# Nanobody variants against a cation transporter

Target, a cation transporter from a Chloroflexota bacterium (possibly a single domain): MSSTKSNAVPITFKVMGMSCIDCTPLITDYLSAQPGVLEAAADYEGGKVKVTYQPERTSPEDLARAIIASGTSTDWKHEFNPILEPAS

Starting nanobody, numbered sequentially along the chain: QVQLQESGGGLVQAGGSLRLSCAASRSSLLPLGTNWYRQPPGMQRELVATIEFFGGTDYADSVKGRFTISRDRARNTVYLQMNSLKPEDTGVYYCNAEDYDIYSGKRYNYWGQGTQVTVSS

Backbone model:
Amino acid sequence: MSSTKSNAVPITFKVMGMSCIDCTPLITDYLSAQPGVLEAAADYEGGKVKVTYQPERTSPEDLARAIIASGTSTDWKHEFNPILEPAS
Amino acid sequence: QVQLQESGGGLVQAGGSLRLSCAASRSSLLPLGTNWYRQPPGMQRELVATIEFFGGTDYADSVKGRFTISRDRARNTVYLQMNSLKPEDTGVYYCNAEDYDIYSGKRYNYWGQGTQVTVSS
């Protein structure tokens, strides 16, 4: 029997530059493909991206880099600037 | 907050090879993208090669096929392998990296001190 801890951490980014409806699936599809991401959802109207991740596999810094990279993955670049929201 | 240190420069005969290194200090991860620039004597600094965080690369036409940019994520180091060197490759080579602060949303560019490459005929 494997000894596996459930280490799932939710975080929220305020994402500047999420100015189009197509930005949300671009970001969430890219994040969902990253190692250690269990769930990713975007709130277009609030300009927020919520990610649940495994801290042993990834980090908030790498998740922010993935959000940024999702904007450069197409012919038309989107400049996303994710800002980590404080827990409180 | 990335500090960069170049190494690997020196004197080499035309046709020879050098490998430059750009090591990032005090950061556990590589930045958004890393670039190599060079400044030939009496000339403007020019972009030589780029590697993006997720592996995309690009090169100046003058070095395509001769230079290769690569990355070792475990060591936070970017390399420039320079083959078939020519006297016109002589110059000071600088690495430049873009970093990102997840708390402020700001992007930064950092420059190393430079390493001299001299190619004699």
């Amino acid at each position: 029997m494997s000894s596996t801890k459930s280490n799932a951490v939710p975080i929220t980014f305020k994402v500047m530059g999420m100015s189009c409806i197509d930005c949300t699936p671009l970001i969430t599809d890219y994040l969902s493909a990253q190692p250690g991401v269990l769930e990713a959802a975007a709130d277009y109207e609030g300009g927020k991206v919520k990610v649940t991740y495994q801290p042993e596999r990834t980090s908030p810094e790498d998740l922010a880099r993935a959000i940024i990279a999702s904007g450069t993955s197409t012919d038309w670049k989107h400049e996303f600037n994710p800002i980590l929201e404080p827990a409180s | 907050q990335v500090q960069l240190q170049e190494s690997g420069g020196g004197l080499v005969q035309a046709g020879g090879s050098l490998r430059l290194s750009c090591a990032a200090s005090r950061s556990s991860l590589l930045p958004l993208g890393t670039n190599w620039y060079r400044q030939p004597p009496g000339m403007q600094r020019e972009l030589v090669a780029t590697i993006e965080f997720f592996g995309g690369t690009d090169y100046a036409d003058s070095v395509k096929g001769r230079f290769t940019i690569s990355r070792d994520r475990a060591r936070n180091t970017v390399y420039l392998q320079m083959n078939s060197l020519k006297p016109e490759d002589t110059g000071v080579y600088y690495c430049n990296a873009e970093d990102y602060d997840i708390y402020s949303g700001k992007r930064y560019n950092y420059w190393g001190q430079g390493t001299q490459v001299t190619v004699s005929s």

All structures and binding effects were computed rather than measured, and they may be mistaken.

## 1. L30Y, Y100A

Predicted affinity for L30Y with Y100A: severely compromised. In the starting design, binder Y100 in CDR3 lay against target I68, N81 and P82 and hydrogen-bonded to the P82 backbone. Binder L30 in CDR1 made a backbone hydrogen bond to target R65. The variant could not be placed reliably, so its contacts were unknown. Alanine lacks both ring and hydroxyl, a plausible cost, though L30Y may have contributed. The starting design remained the incumbent.

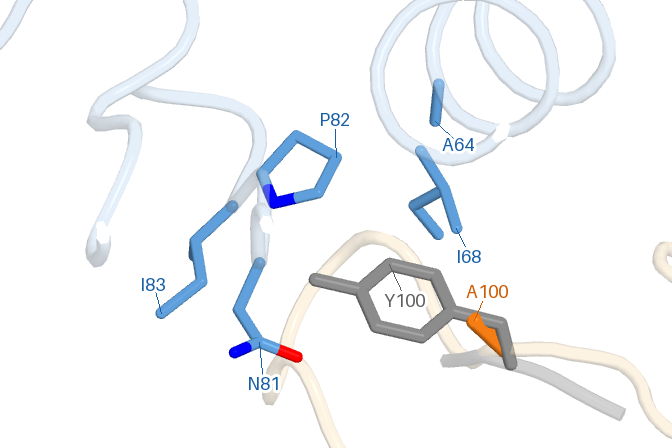
Y100A near target A64, I68, N81, P82 and I83, with the old side chain gray, the new one orange and target residues blue. Dashes in these pictures mark polar contacts in a single prediction; only those that persist from model to model count as bonds in the text.

## 2. Y100Q, R107Y

Change: Y100Q and R107Y. Predicted verdict: strongly destabilizing for binding. Binder R107 in CDR3 had rested on target loop residue E79 and hydrogen-bonded to N81 and the F80 backbone. No dependable bound structure emerged. Glutamine can hydrogen-bond but has no ring, and tyrosine lacks arginine's charge and multiple donors, so either could have weakened this patch. Neither was kept.

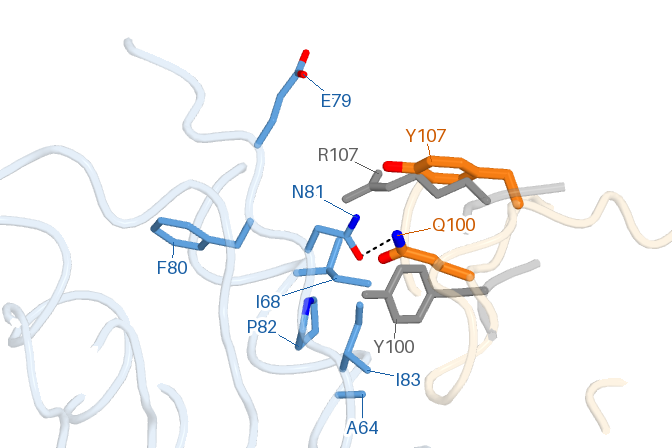
Y100Q and R107Y beside target A64, I68 and E79 through I83.

## 3. L32W, F54D

L32W with F54D made predicted binding much weaker. Binder L32 in CDR1 had touched target helix residues R65 and I68, while F54 in CDR2 had covered target Y30, R65, A66 and A69. The new arrangement was uncertain. Tryptophan may have crowded the helix, or aspartate may have been costly to bury despite the nearby arginine. The incumbent stood.

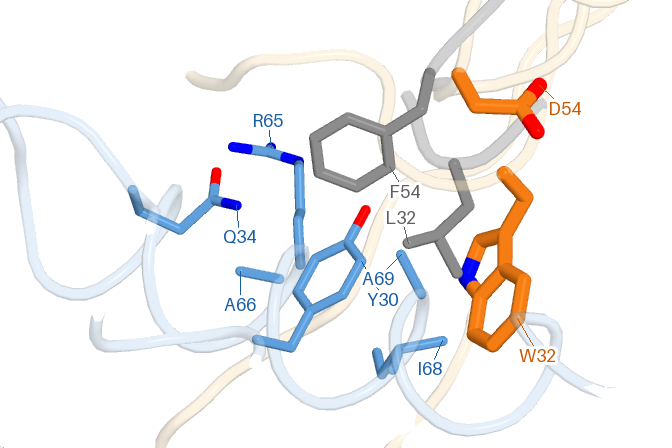
F54D and L32W with target Y30, Q34, R65, A66, I68 and A69.

## 4. Y100T, R107P

With Y100T and R107P, the modelled affinity for the target fell sharply. No clear binding geometry was found. Threonine was probably too short to reproduce tyrosine's bond to the target P82 backbone. Proline had no donors to offer target F80 and N81 and might also have distorted CDR3. Both mutations were discarded.

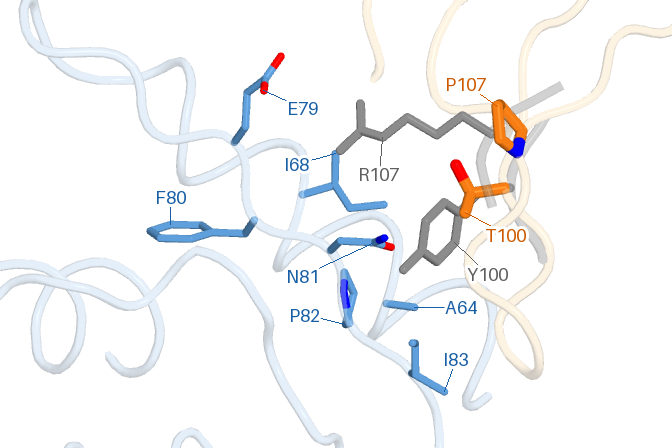
Y100T and R107P near target A64, I68 and E79 through I83.

## 5. Y100M, Y103W

Computed affinity for Y100M with Y103W: heavily compromised. Binder Y103 in CDR3 had leaned on target strand residue L84, and Y100 on target I68, N81 and P82. Both replacements were large and hydrophobic, yet the complex could not be modelled with confidence. This suggested that shape or a hydroxyl mattered at one or both positions. The incumbent was retained.

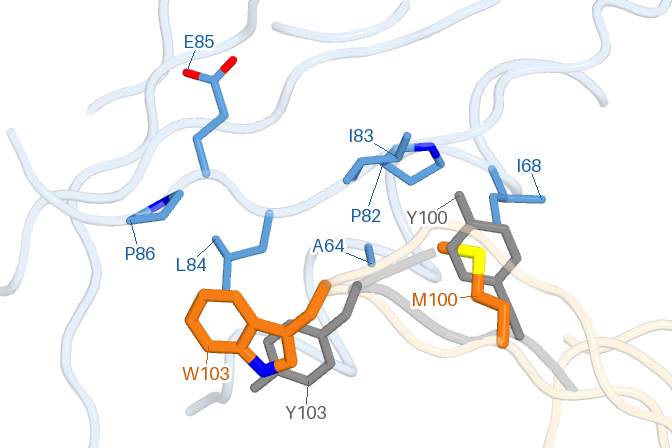
Y100M and Y103W alongside target A64, I68 and P82 through P86.

## 6. L30Y, Y100I, S104L

Change: L30Y, Y100I and S104L. Predicted verdict: destabilizing for binding, though less severely than the preceding variants. Binder S104 in CDR3 had only grazed target I83. Isoleucine could not supply the hydrogen bond from binder Y100 to target P82, which may explain the loss. With placement unreliable and the mutations combined, the milder result went unexplained. None was carried forward.

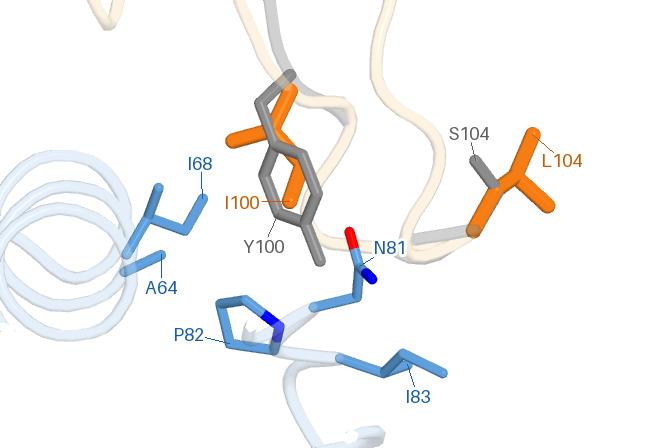
Y100I and S104L with target A64, I68, N81, P82 and I83.

## 7. Y103E, R107H

Y103E with R107H made modelled binding far weaker. The new contacts could not be assigned. Glutamate put a charge where a ring had met nonpolar target L84, while the shorter, mostly neutral histidine replaced the arginine beside target E79. A more negative CDR3 plausibly suited this surface poorly. The variant was dropped.

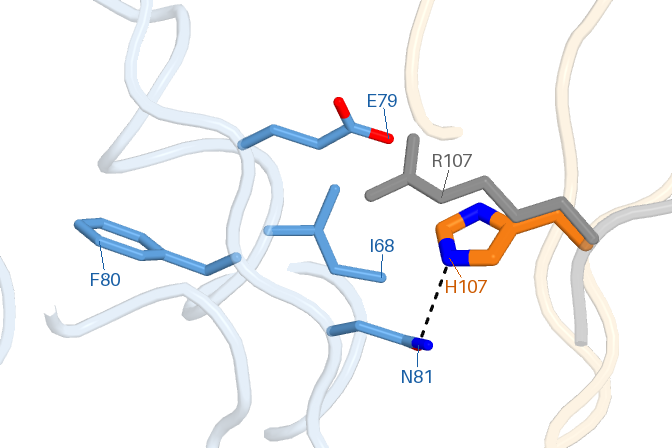
R107H next to target I68, E79, F80 and N81.

## 8. F53Y, Y103G, R107N

With F53Y, Y103G and R107N, predicted affinity dropped steeply. Binder F53 in CDR2 had lain against target R65, and tyrosine merely added a hydroxyl. The other mutations were more drastic, removing the side chain on target L84 and shortening the one that reached E79, F80 and N81. They seemed likelier causes, but no trustworthy structure was available to check. The incumbent held.

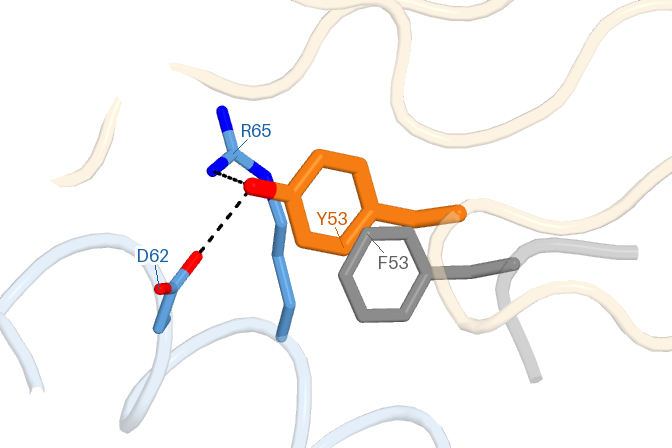
F53Y beside target D62 and R65.

## 9. L29P, G105R, R107T

Expected affinity for L29P, G105R and R107T: badly compromised. Binder L29 in CDR1 had only brushed target R65, as G105 in CDR3 had target N81 and I83. The variant's position was unresolved. A new arginine nearby did not rescue a design lacking binder R107, although adding proline or removing glycine could also have disturbed the loops. All were set aside.

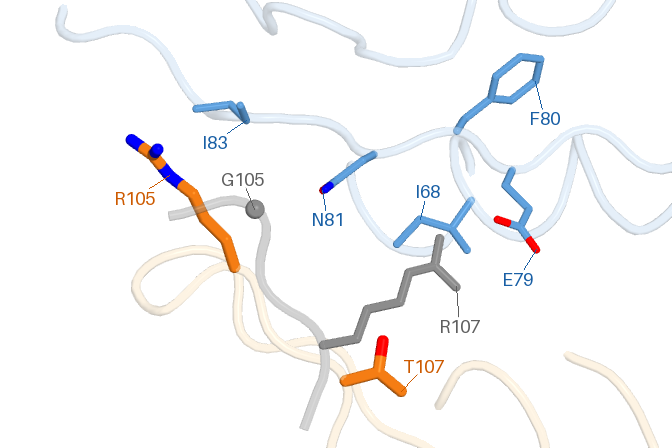
R107T and G105R near target I68, E79, F80, N81 and I83.

## 10. L30I, P31M, I102L

Change: L30I, P31M and I102L. Predicted verdict: stabilizing for binding. In CDR1, binder I30 now nestled against target E61 and R65. The backbone hydrogen bond to R65 passed from position 30 to M31, where proline had made no steady contact. Removing proline may have let the loop settle differently on the helix.

In CDR3, L102 kept isoleucine's contacts with target P60, E61 and L84, including the main-chain hydrogen bond with L84, but touched F13 instead of A64. Leucine branches farther from the backbone, which may have suited this largely nonpolar site. Elsewhere, binder L32 lost target R65 and binder F54 lost target Y30. No single mutation could be credited, and the variant became the incumbent.

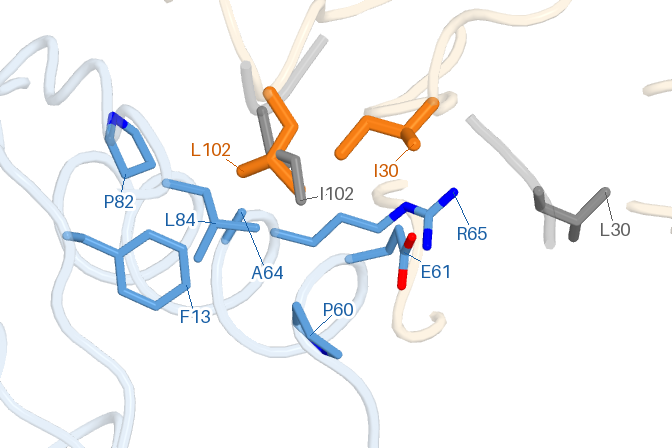
I102L and L30I among target F13, P60, E61, A64, R65, P82 and L84.

## 11. F53Y, F54L

F53Y with F54L made predicted binding stronger. Binder Y53 stayed against target R65, and the smaller L54 kept target R65 and A66 but gave up A69. A tyrosine ring can pair favorably with arginine, but no new hydrogen bond appeared, and the contacts did not explain the gain. Both mutations entered the incumbent, so F53Y, earlier part of a losing combination, now belonged to an improving one.

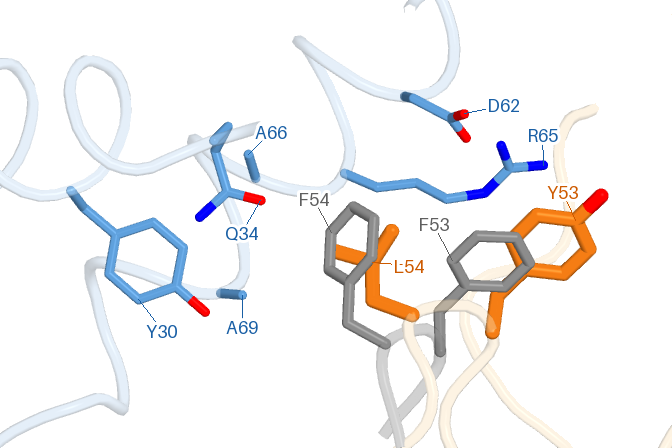
F54L and F53Y with target Y30, Q34, D62, R65, A66 and A69.

## 12. I30V, L102I

With I30V and L102I, computed affinity fell a long way. The shorter binder V30 retained target R65 but lost E61, and I102 traded target F13 back for A64 while keeping its main-chain bond with L84. Binder L54 gained target Y30 and A69, which did not compensate. Small differences in length or branching apparently mattered at one or both mutated sites. The incumbent kept I30 and L102.

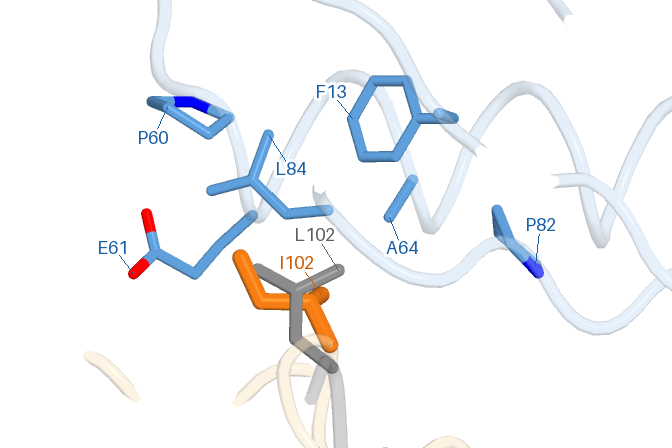
L102I amid target F13, P60, E61, A64, P82 and L84.

## 13. I30V, M31G, R107N

Predicted affinity for I30V, M31G and R107N: greatly compromised. No reliable complex was obtained. Valine and glycine might have loosened the CDR1 segment that met target E61 and R65, even though the bond from binder M31 used only its backbone. Asparagine probably lacked the reach to replace arginine at target F80 and N81. The variant was rejected.

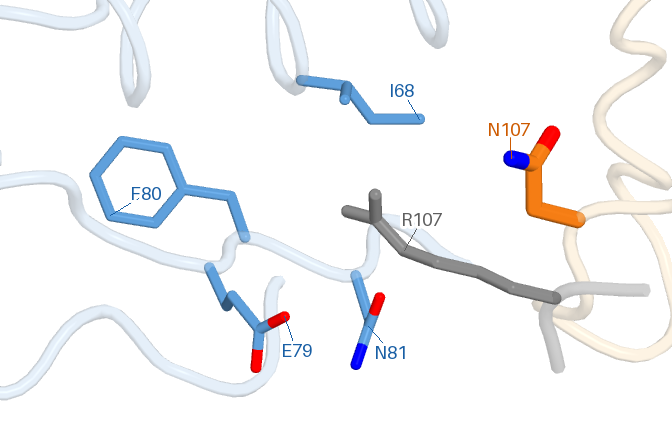
R107N near target I68, E79, F80 and N81.

## 14. I30D, G105F

Change: I30D and G105F. Modelled verdict: highly destabilizing for binding. The bound orientation was doubtful, leaving only chemical inference. Aspartate at binder position 30 could have repelled target E61, which isoleucine had touched. Phenylalanine may not have fitted where glycine had skimmed target N81 and I83. The incumbent was unchanged.

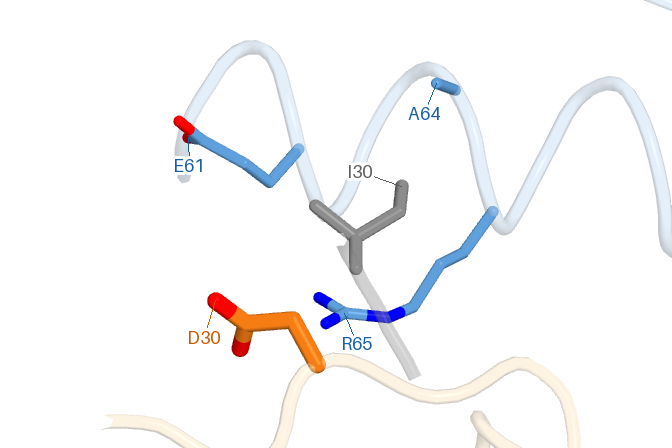
I30D, laid onto the earlier design's pose, with target E61, A64 and R65.

## 15. G33A, L54F

G33A with L54F strengthened predicted binding. Binder position 33 in CDR1 had no steady target contact before or after, and the restored F54 touched target R65 and A66 just as leucine had. The contacts therefore offered no explanation. Alanine might have steadied the loop, or the ring might have covered the arginine better. Since opposite swaps at position 54 had each accompanied a gain, neither residue was shown to be superior. This variant became the incumbent.

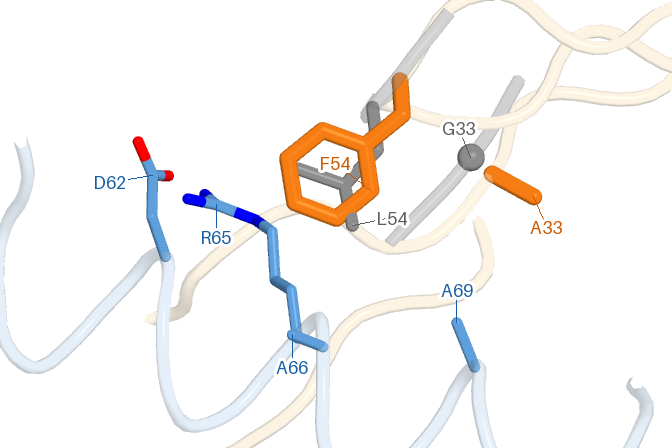
L54F and G33A with target D62, R65, A66 and A69.

## 16. Y103N, R107N

With Y103N and R107N, expected affinity declined steeply. The variant could not be positioned with any certainty. A short, neutral amide was probably a poor substitute for the ring on target L84, for the long cation by target E79, F80 and N81, or for both. Neither mutation was adopted.

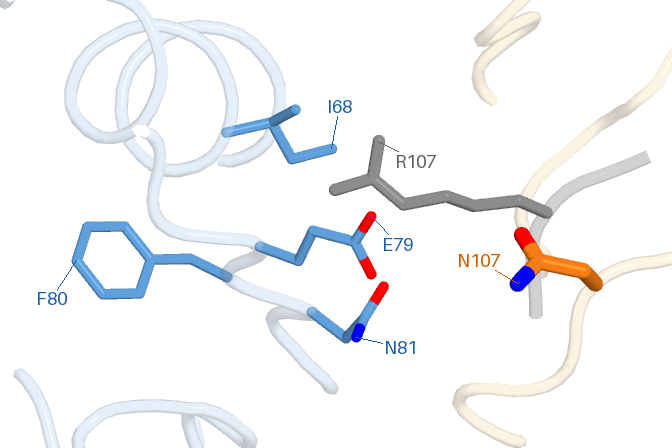
R107N alongside target I68, E79, F80 and N81.

## 17. L102G, Y103S

Modelled affinity for L102G with Y103S: severely compromised. In the incumbent, L102 touched target F13, E61 and L84, and Y103 also met L84. The variant gave no credible bound model. The mutations stripped away much nonpolar surface, and glycine's flexibility may have undermined the main-chain pairing with target L84. The incumbent stayed.

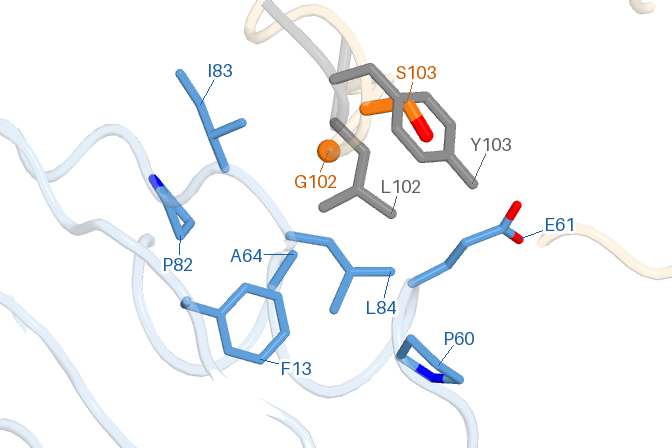
L102G and Y103S near target F13, P60, E61, A64 and P82 through L84.

## 18. L102I, S104G

Change: L102I and S104G. Predicted verdict: strongly destabilizing for binding. Binder I102 kept target F13, L84 and the main-chain bond, losing E61 while gaining P60 and A64. Binder G104 grazed target I83 as serine had, and Y100 added a hydrogen bond to the target N81 backbone. These contacts did not account for so large a loss; altered branching or a looser CDR3 might have. The variant was not kept.

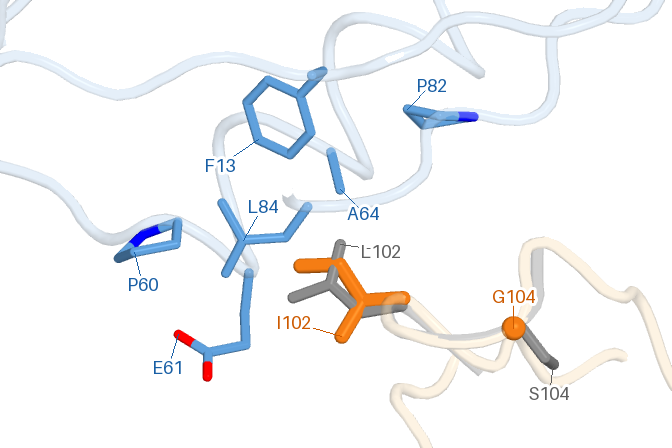
L102I and S104G with target F13, P60, E61, A64, P82 and L84.

## Final design

The best design overall was variant 15, with far better predicted binding than the start and a confidently modelled interface. It carried L30I, P31M, G33A, F53Y and I102L.

Final sequence: QVQLQESGGGLVQAGGSLRLSCAASRSSLIMLATNWYRQPPGMQRELVATIEYFGGTDYADSVKGRFTISRDRARNTVYLQMNSLKPEDTGVYYCNAEDYDLYSGKRYNYWGQGTQVTVSS

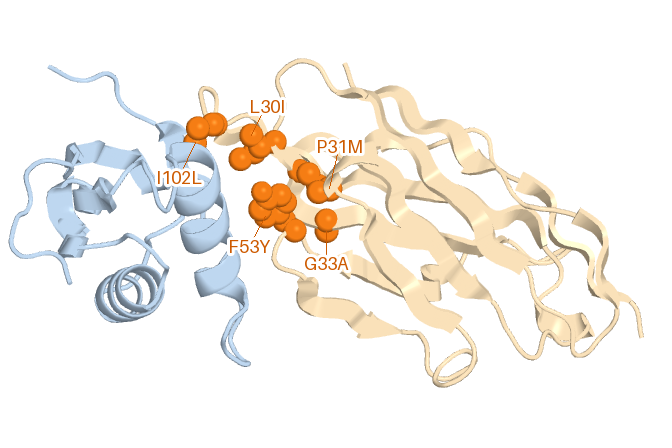
The whole final complex, with the target pale blue, the binder pale orange and side chains differing from the start as orange spheres.

## What the target wants from a binder

Along target E79 to L84, the predictions favored a CDR3 with tyrosine at 100 for ring contact and a hydrogen bond to P82, leucine at 102 against F13 with its backbone paired to L84, and tyrosine at 103 over L84. At 107 they favored arginine, long enough to lie on E79 and bond to F80 and N81. Every variant replacing binder Y100, Y103 or R107 fared worse, though always alongside other mutations.

On the target helix, the predictions favored surrounding R65. The binder did this with isoleucine at 30, which also reached target E61, a backbone hydrogen bond from M31, tyrosine at 53, and phenylalanine or leucine at 54. Binder L32 covered target I68.

Disfavored combinations included those with acidic residues at binder positions 30, 54 or 103, smaller side chains at the main CDR3 contacts, bulk at 105, or new glycines in the binding loops. Even valine at 30 and a return to isoleucine at 102 appeared only in much poorer variants, suggesting that this surface rewarded side-chain shape as well as hydrophobicity.